# Engineering a nanobody against human Cadherin-17

The target was a cadherin domain of human Cadherin-17.

Target sequence: SKYEGSVRQNSRPGKPFLYVNATDLDDPATPNGQLYYQIVIQLPMINNVMYFQINNKTGAISLTREGSQELNPAKNPSYNLVISVKDMGGQSENSFSDTTSVDIIVTENIWKAPKP

Starting nanobody, numbered sequentially along the chain: QVQLQESGGGLVQAGGSLRLSCAASGRISDAEAIGWFRKAPGKEREFVAAILLESGAIYYADSVKGRFAFSRDNAKNTVYLQMNSLKPEDTAVYYCVAMLGEIDGDFSQTPFYYWGQGTQVTVSS

Predicted structure:
Amino acid sequence: SKYEGSVRQNSRPGKPFLYVNATDLDDPATPNGQLYYQIVIQLPMINNVMYFQINNKTGAISLTREGSQELNPAKNPSYNLVISVKDMGGQSENSFSDTTSVDIIVTENIWKAPKP
Amino acid sequence: QVQLQESGGGLVQAGGSLRLSCAASGRISDAEAIGWFRKAPGKEREFVAAILLESGAIYYADSVKGRFAFSRDNAKNTVYLQMNSLKPEDTAVYYCVAMLGEIDGDFSQTPFYYWGQGTQVTVSS
């Protein structure tokens, strides 16, 4: 993967924990303007539910509301995201388009009870 | 609006092969990705494989990587899933799925919104 990060289960939705920067792509062709970011694939994806989101202009990755509530490292400790990056307009003949991947490790958010 | 029609399911012995087809119609030029989910009895639906239509890049779930191969026939607007080295654990209803990649507000996330009717794959031991 090109990017790696981690996030604690039950973290606040919308709080950025990782940024994707298009200038770090494997094919460094010059973009024609403002870049837009999309998550196109989340692996694994169960019940068609997205746990992660990306700010389309800044590349900031955060949890969705569902991710904040449902991520459980005991069930699934890691995710891979495929991110599409396109320049402004997206539909022009000379538009830039590329993809990158992000690996995310989910960590526990628990307080251990004091041992007797 | 994208319509998806699956075919090619059936019964096969473990170790065997099967090829699923999905014919797409409607507003297929708006689709960002087309792929497959599966639903086994007692389990939640899970992603199997998908292709990004613009780049041609193909992604697989870890459980099928190396055994399943995705392909497409653009002239027929059809994608295929070649399933080799099948295991009883692959028994499921397989659904063709499609995603439209629309930017809406500040966040651009669109789940696979369009689903076919499903085709049953049964792998006997």

All structures and binding outcomes here were computed, and none was measured.

## The CDR3 loop

The first mutant carried three swaps in the binder's CDR3: Phe107 to Tyr, Ser108 to Thr and Phe112 to Pro. With these, the nanobody was predicted to bind far less tightly. Phe107 had rested against target Gln53 and Asn55, and Ser108 against target Gln38. Phe112 had touched target Met45 and made a backbone hydrogen bond to target Asn48. Proline restricts the backbone and may have disturbed that bond, but the mutant gave no reliable pose to check. The starting design remained the incumbent, the best so far.

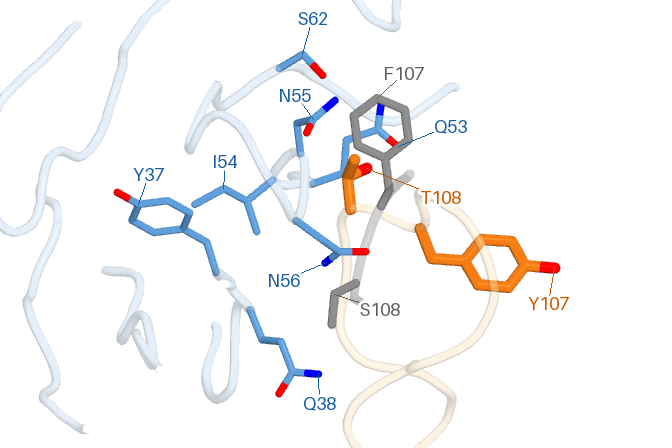
Ser108 to Thr and Phe107 to Tyr, with old side chains gray, new ones orange and target residues, including Gln38, Gln53 and Asn55, blue. Dashes in these pictures mark polar contacts in a single prediction; the description keeps to bonds found in a majority of the models.

Once Gly101 to Trp, Asp106 to Ser and Ser108 to Val were made in CDR3, the modelled binder held the target more tightly. Gly101 had only grazed target Gln38, whereas tryptophan lay against target Val40. Val108 met target Gln53 instead of Gln38, and position 106 lost its backbone hydrogen bond with target Asn56. Added nonpolar contact may have outweighed that loss, although no swap was tested alone. This mutant became the incumbent.

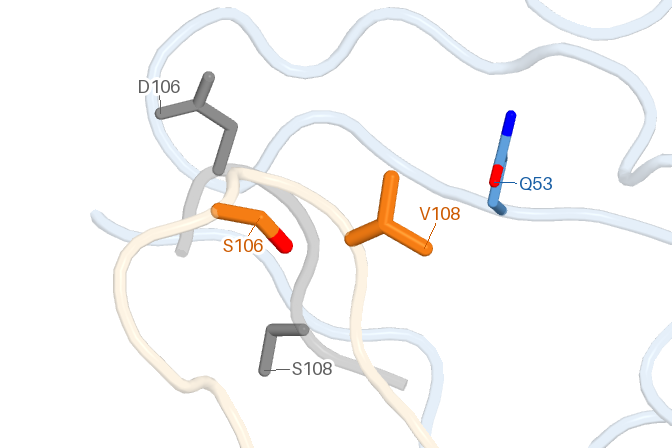
Ser108 to Val and Asp106 to Ser, with target Gln53 and the old binder overlaid on the new pose.

For Glu32 to Gln in CDR1, with Leu100 to Thr and Phe112 to Tyr in CDR3, predicted binding deteriorated sharply relative to the incumbent. Glu32 had touched target Gln38 and formed a salt bridge with target Lys86, while Leu100 and Phe112 had no consistent contact in this incumbent. The mutant could not be placed with confidence, so the contacts did not identify the harmful swap.

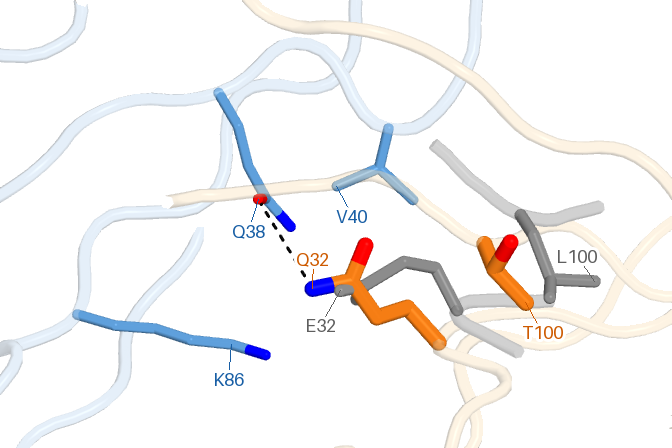
Glu32 to Gln and Leu100 to Thr, with target Gln38, Val40 and Lys86.

The predicted effect of Ile103 to Glu and Gln109 to Arg, both in CDR3, was a much weaker interaction. Ile103 had only brushed target Asn56, but Gln109 had lain against target Ile39 and hydrogen-bonded to its backbone. Both swaps introduced charge, though without a dependable pose their separate effects were unknown.

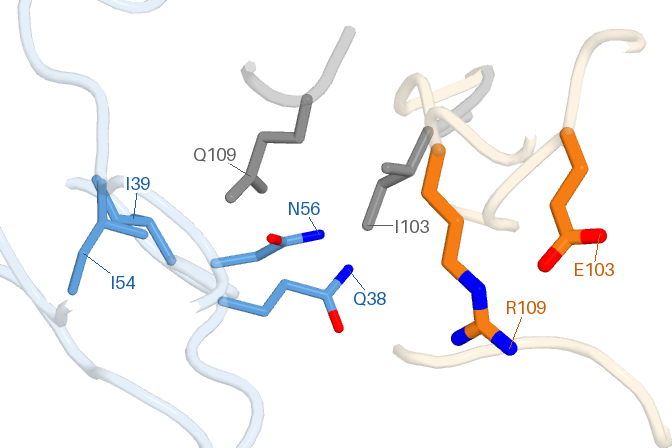
Gln109 to Arg and Ile103 to Glu, overlaid on the earlier pose with target Gln38, Ile39, Ile54 and Asn56.

## CDR2 and CDR3 across the target's strands

With Leu52 to Ile in CDR2, plus Gln109 to Arg and Phe112 to Tyr, the binder was expected to bind far less tightly. Leu52 had covered target Val40 and Ile41, a hydrophobic stretch of strand. Isoleucine is similarly nonpolar but branches nearer the backbone, which could have altered the fit. No credible pose emerged to distinguish this from the CDR3 changes.

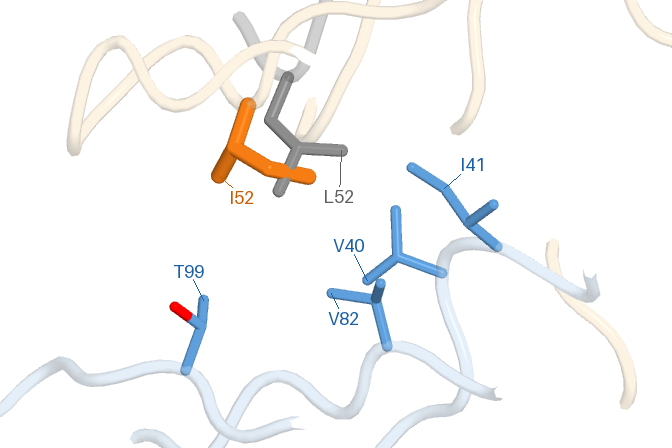
Leu52 to Ile, with target Val40, Ile41, Val82 and Thr99.

Once Ala50 to Tyr and Tyr59 to Arg in CDR2 were combined with Phe107 to Leu, the modelled binder bound much more loosely, and its pose shifted. Tyr50 pressed on target Ile41, which alanine had scarcely reached. Arg59 hydrogen-bonded to target Asn80, giving up tyrosine's contacts with target Ile41 and Val82. Position 107 left target Lys57 for Asn55 and a backbone hydrogen bond with Asn56. Binder Glu44, in the framework, lost its hold on target Ile46 and Asn47. The new contacts apparently did not repay those lost.

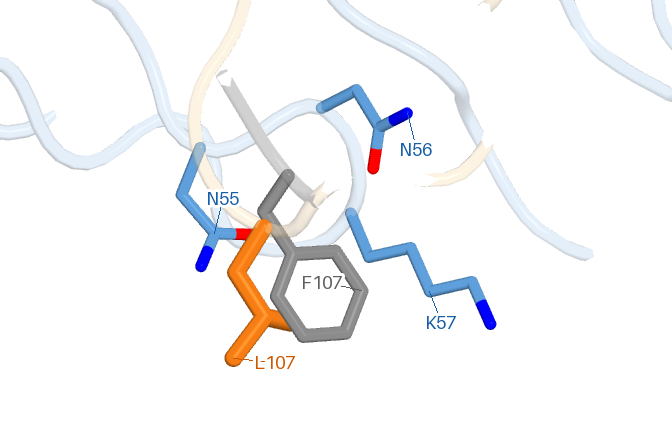
Phe107 to Leu, with target Asn55, Asn56 and Lys57.

For the CDR3 swaps Ser106 to Asn and Pro111 to Tyr, computed binding deteriorated. Asn106 lost serine's faint contact with target Asn56. Pro111 had sat against target loop residues Asn48 and Met50; tyrosine kept Met50 and hydrogen-bonded to the backbone of target Ile39. Meanwhile, binder Gln109 stopped packing against Ile39, suggesting that the larger ring gained its bond at a neighbour's expense.

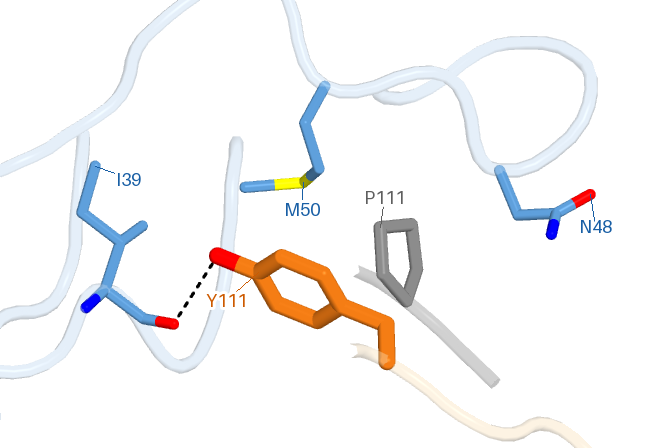
Pro111 to Tyr, with target Ile39, Asn48 and Met50.

Together, Leu52 to Phe, Ile103 to Phe and Pro111 to Ala greatly weakened the predicted interaction. A bulky ring replaced the leucine that had fitted against target Val40 and Ile41, and another replaced the isoleucine near target Asn56. Alanine removed the rigid ring beside target Asn48 and Met50. Crowding or a looser CDR3 was plausible, but the pose was too uncertain to tell.

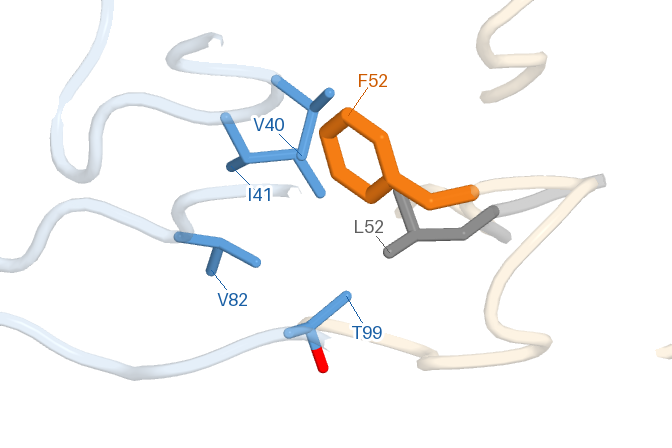
Leu52 to Phe, overlaid on the earlier pose with target Val40, Ile41, Val82 and Thr99.

With Phe107 to Tyr, Gln109 to Phe and Pro111 to Asn, the binder was predicted to hold the target far less tightly. Phe107 had leaned on target Lys57. A phenylalanine side chain at 109 could not reproduce glutamine's hydrogen bond to target Ile39, and Asn111 put a polar group where proline had met target Met50. Either might have mattered, but no trustworthy complex was obtained.

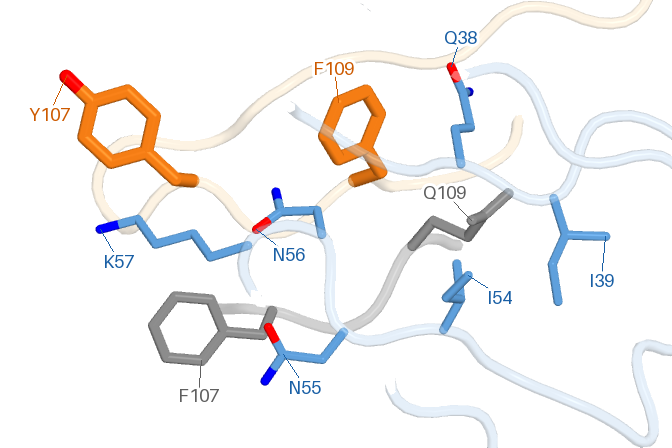
Gln109 to Phe and Phe107 to Tyr, overlaid on the earlier pose with target residues including Ile39, Asn55 and Lys57.

Once Leu52 to Ile and Gln109 to Arg were made as a pair, modelled binding was much looser. The residues that had met target Val40, Ile41 and Ile39 were again replaced, and again no reliable pose resulted. Tyr112 had therefore not been necessary for the earlier triple mutant's decline, although the remaining two swaps were still confounded.

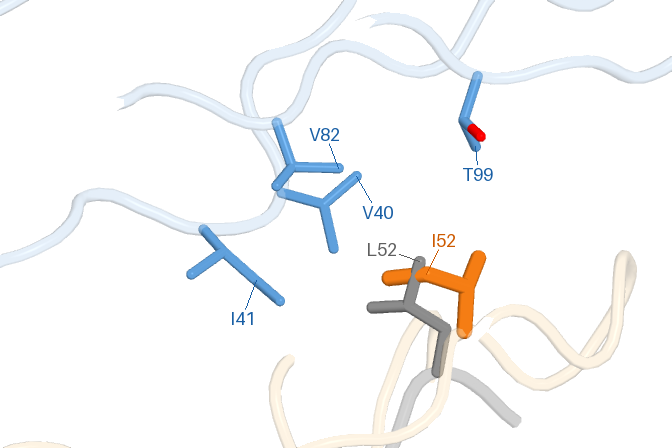
Leu52 to Ile, shown beside target Val40, Ile41, Val82 and Thr99.

For Leu52 to Thr, Tyr59 to Arg and Pro111 to Ile, predicted binding fell far below the incumbent's. The CDR2 swaps put polar or charged groups in place of those covering target Val40, Ile41 and Val82, while isoleucine replaced the proline beside target Asn48 and Met50. Poorer cover of the hydrophobic patch was a reasonable inference, though the new contacts could not be established.

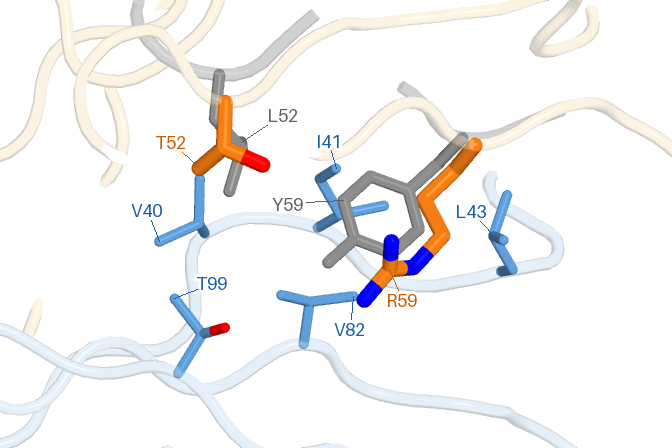
Tyr59 to Arg and Leu52 to Thr, with target residues including Val40, Ile41 and Val82.

## CDR1, CDR2 and the flanks of CDR3

The computed effect of Glu32 to Gln in CDR1 and Met99 to Thr in CDR3 was a stronger interaction. Gln32 gave up the salt bridge with target Lys86 and lay against target Val40 instead of Gln38. Binder Thr99 lightly touched target Gln38 and Val40, where methionine had made no lasting contact. Binder Trp101 left target Val40, and framework contacts rearranged around target Asn47 and Asn48. The salt bridge was evidently dispensable here, though neither swap could take sole credit. This mutant became the incumbent.

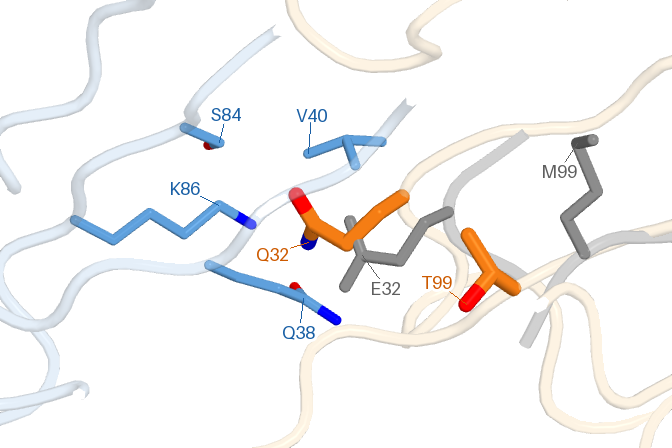
Glu32 to Gln and Met99 to Thr, with target Gln38, Val40, Ser84 and Lys86.

With Ile103 to Glu, Gln109 to Arg and Phe112 to Tyr, the binder was expected to bind much less tightly. In the new incumbent, Ile103 had rested on target Tyr36 and Met88, a surface probably ill suited to a carboxylate. Gln109 had hydrogen-bonded to the backbones of target Ile39 and Ile54, and Phe112 had engaged target Met45 and Asn48. The mutant's uncertain placement left the cause unresolved.

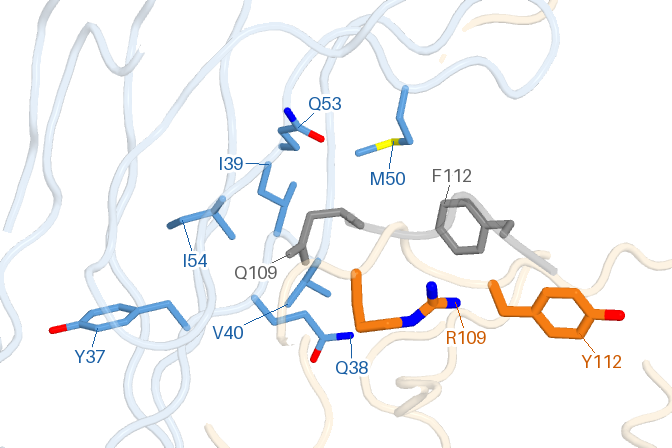
Gln109 to Arg and Phe112 to Tyr, with target residues including Ile39, Met50, Gln53 and Ile54.

Once Leu52 to Glu, Val108 to Leu and Phe112 to Trp were introduced, the modelled binder bound far more loosely and had no convincing pose. Glutamate brought a charge to the position facing target Val40 and Ile41, where burying it would probably be costly. The other swaps enlarged side chains near target Gln53 and Met45 and may also have contributed.

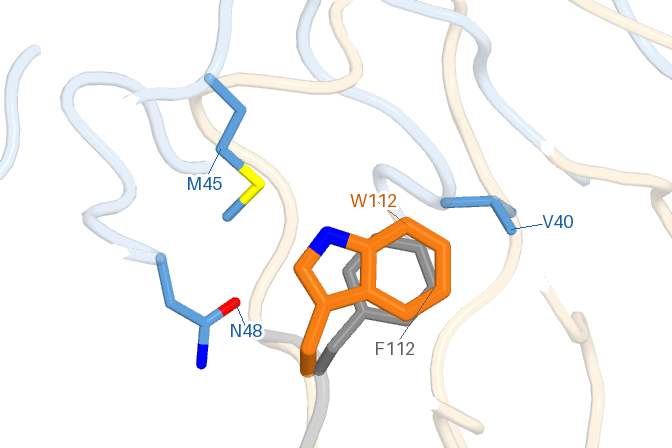
Phe112 to Trp, overlaid on the earlier pose with target Val40, Met45 and Asn48.

For Tyr59 to Ile, Ser106 to Tyr and Pro111 to Leu, computed binding deteriorated severely. Tyr59 had spanned target Ile41 and Val82, Ser106 had skimmed target Asn56, and Pro111 had met target Asn48 and Met50. The replacements at 59 and 111 were hydrophobic, so shape may have mattered there, or the bulk at 106 may have interfered. No dependable structure settled the question.

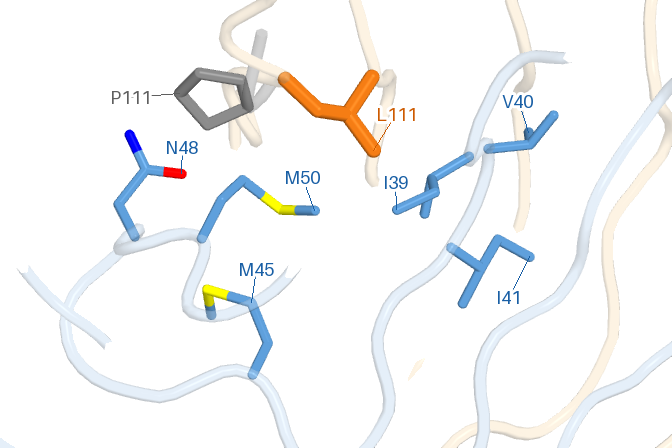
Pro111 to Leu, with target residues including Met45, Asn48 and Met50.

Together, Leu52 to Met, Thr99 to Ile and Phe107 to Ser weakened the predicted interaction. Met52 kept target Val40 but exchanged Ile41 for Val82, and Ile99 settled against target Val40. Ser107 lost the ring's contact with target Asn55 while gaining a backbone hydrogen bond with Asn56. Elsewhere, binder Glu54 lost its salt bridge with target Lys86, and binder Phe37 and Pro111 lost contact with target Asn48. These scattered losses may have outweighed the gains.

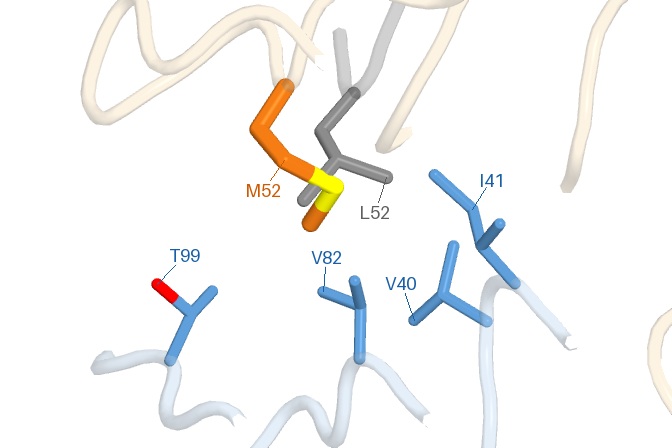
Leu52 to Met, with target Val40, Ile41, Val82 and Thr99.

## CDR3 beside target Gln53 to Asn56

With Phe107 to Tyr, Val108 to Ser and Gln109 to Arg, the binder was predicted to bind more tightly. Tyr107 kept target Asn55 and added Gln53. Val108 had hardly reached target Gln53, whereas the restored serine touched target Gln38 and hydrogen-bonded to the backbone of Ile39, while its own backbone bonded to target Ile54 and Asn56. Arg109 lay along target Gln53 and hydrogen-bonded to it, giving up glutamine's bonds to Ile39 and Ile54.

Ser108 thus seemed to take over the backbone partners of Gln109. Tyr107 and Arg109 had each appeared in much poorer mutants, which illustrated the risk of judging one swap from a group. This mutant became the incumbent.

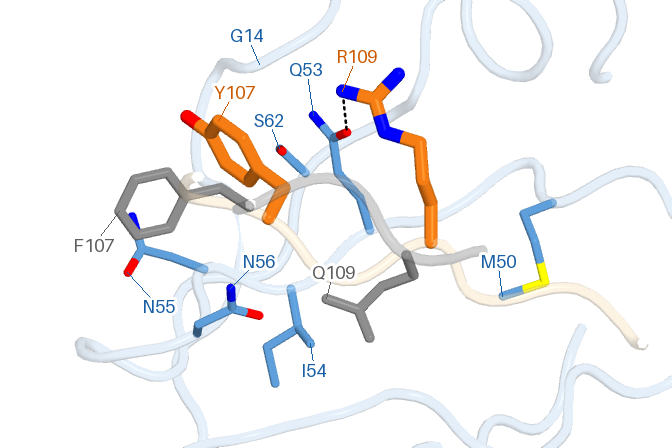
Phe107 to Tyr and Gln109 to Arg, with target residues including Gln53, Ile54, Asn55 and Asn56.

Once Trp101 to Arg and Ser108 to Val were made, the modelled binder bound about as before. Trp101 had spread across target Tyr36, Gln38, Ser84, Lys86 and Met88, whereas arginine placed a positive charge near that of Lys86. Val108 lost serine's hydrogen bonds and only grazed target Met50. Binder Gln32 switched a hydrogen bond from target Ser84 to Gln38, but the contacts did not explain why the losses cost so little. The incumbent was retained.

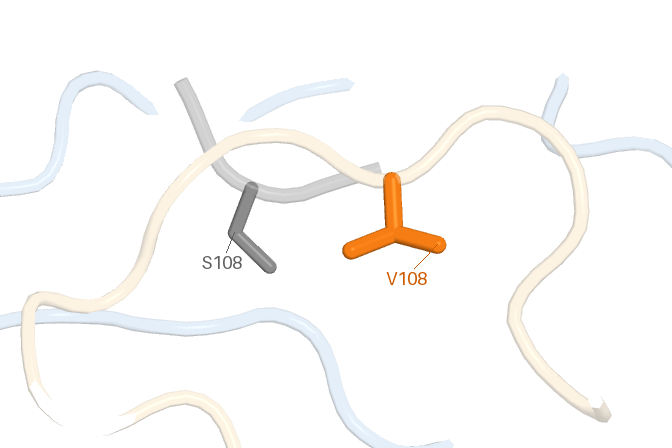
Ser108 to Val, with the old binder overlaid on the new pose and no target residue near enough to draw.

## The whole interface

The best design overall carried Glu32 to Gln, Met99 to Thr, Gly101 to Trp, Asp106 to Ser, Phe107 to Tyr and Gln109 to Arg, with position 108 back at serine. It was predicted to bind far better than the starting nanobody, with a confidently modelled interface.

Final sequence: QVQLQESGGGLVQAGGSLRLSCAASGRISDAQAIGWFRKAPGKEREFVAAILLESGAIYYADSVKGRFAFSRDNAKNTVYLQMNSLKPEDTAVYYCVATLWEIDGSYSRTPFYYWGQGTQVTVSS

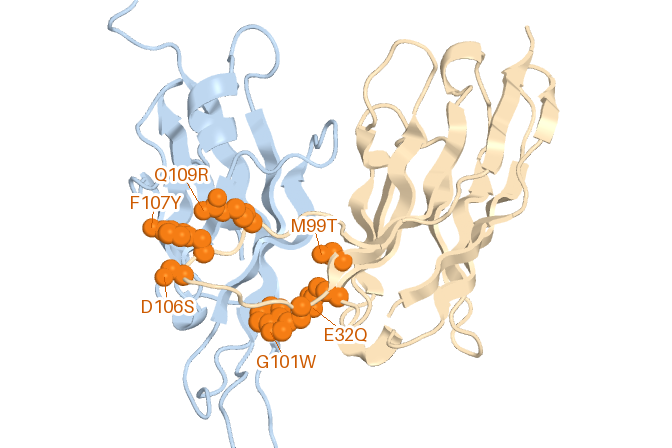
The final complex, with the target pale blue, the binder pale orange and side chains that differ from the start as orange spheres.

The predictions favored nonpolar cover for target Val40, Ile41 and Val82, supplied by binder Leu52 and the aromatic Phe47 and Tyr59. Beside this patch, target Lys86 took a salt bridge from binder Glu54 and a hydrogen bond from neutral Gln32. The target loop from Met45 to Met50 was held by binder Pro111 and Phe112, together with framework residues Phe37, Glu44, Arg45, Phe47 and Trp115, although the framework was never varied.

In CDR3, the favored arrangement combined backbone hydrogen bonds to target Ile54 and Asn56 with a nonpolar Ile103, an aromatic residue at 107 and a hydrogen-bonding side chain at 109. Arginine served there only in mutants that also had Tyr107. Trp101 and Ser108 made extensive contacts, yet could be replaced together with little predicted change.

Every mutant that replaced binder Leu52, Tyr59, Ile103, Pro111 or Phe112 fared worse, though always alongside other swaps. The predictions therefore favored preserving those side chains, keeping charge off the hydrophobic patch, and treating positions 107 to 109 as a unit.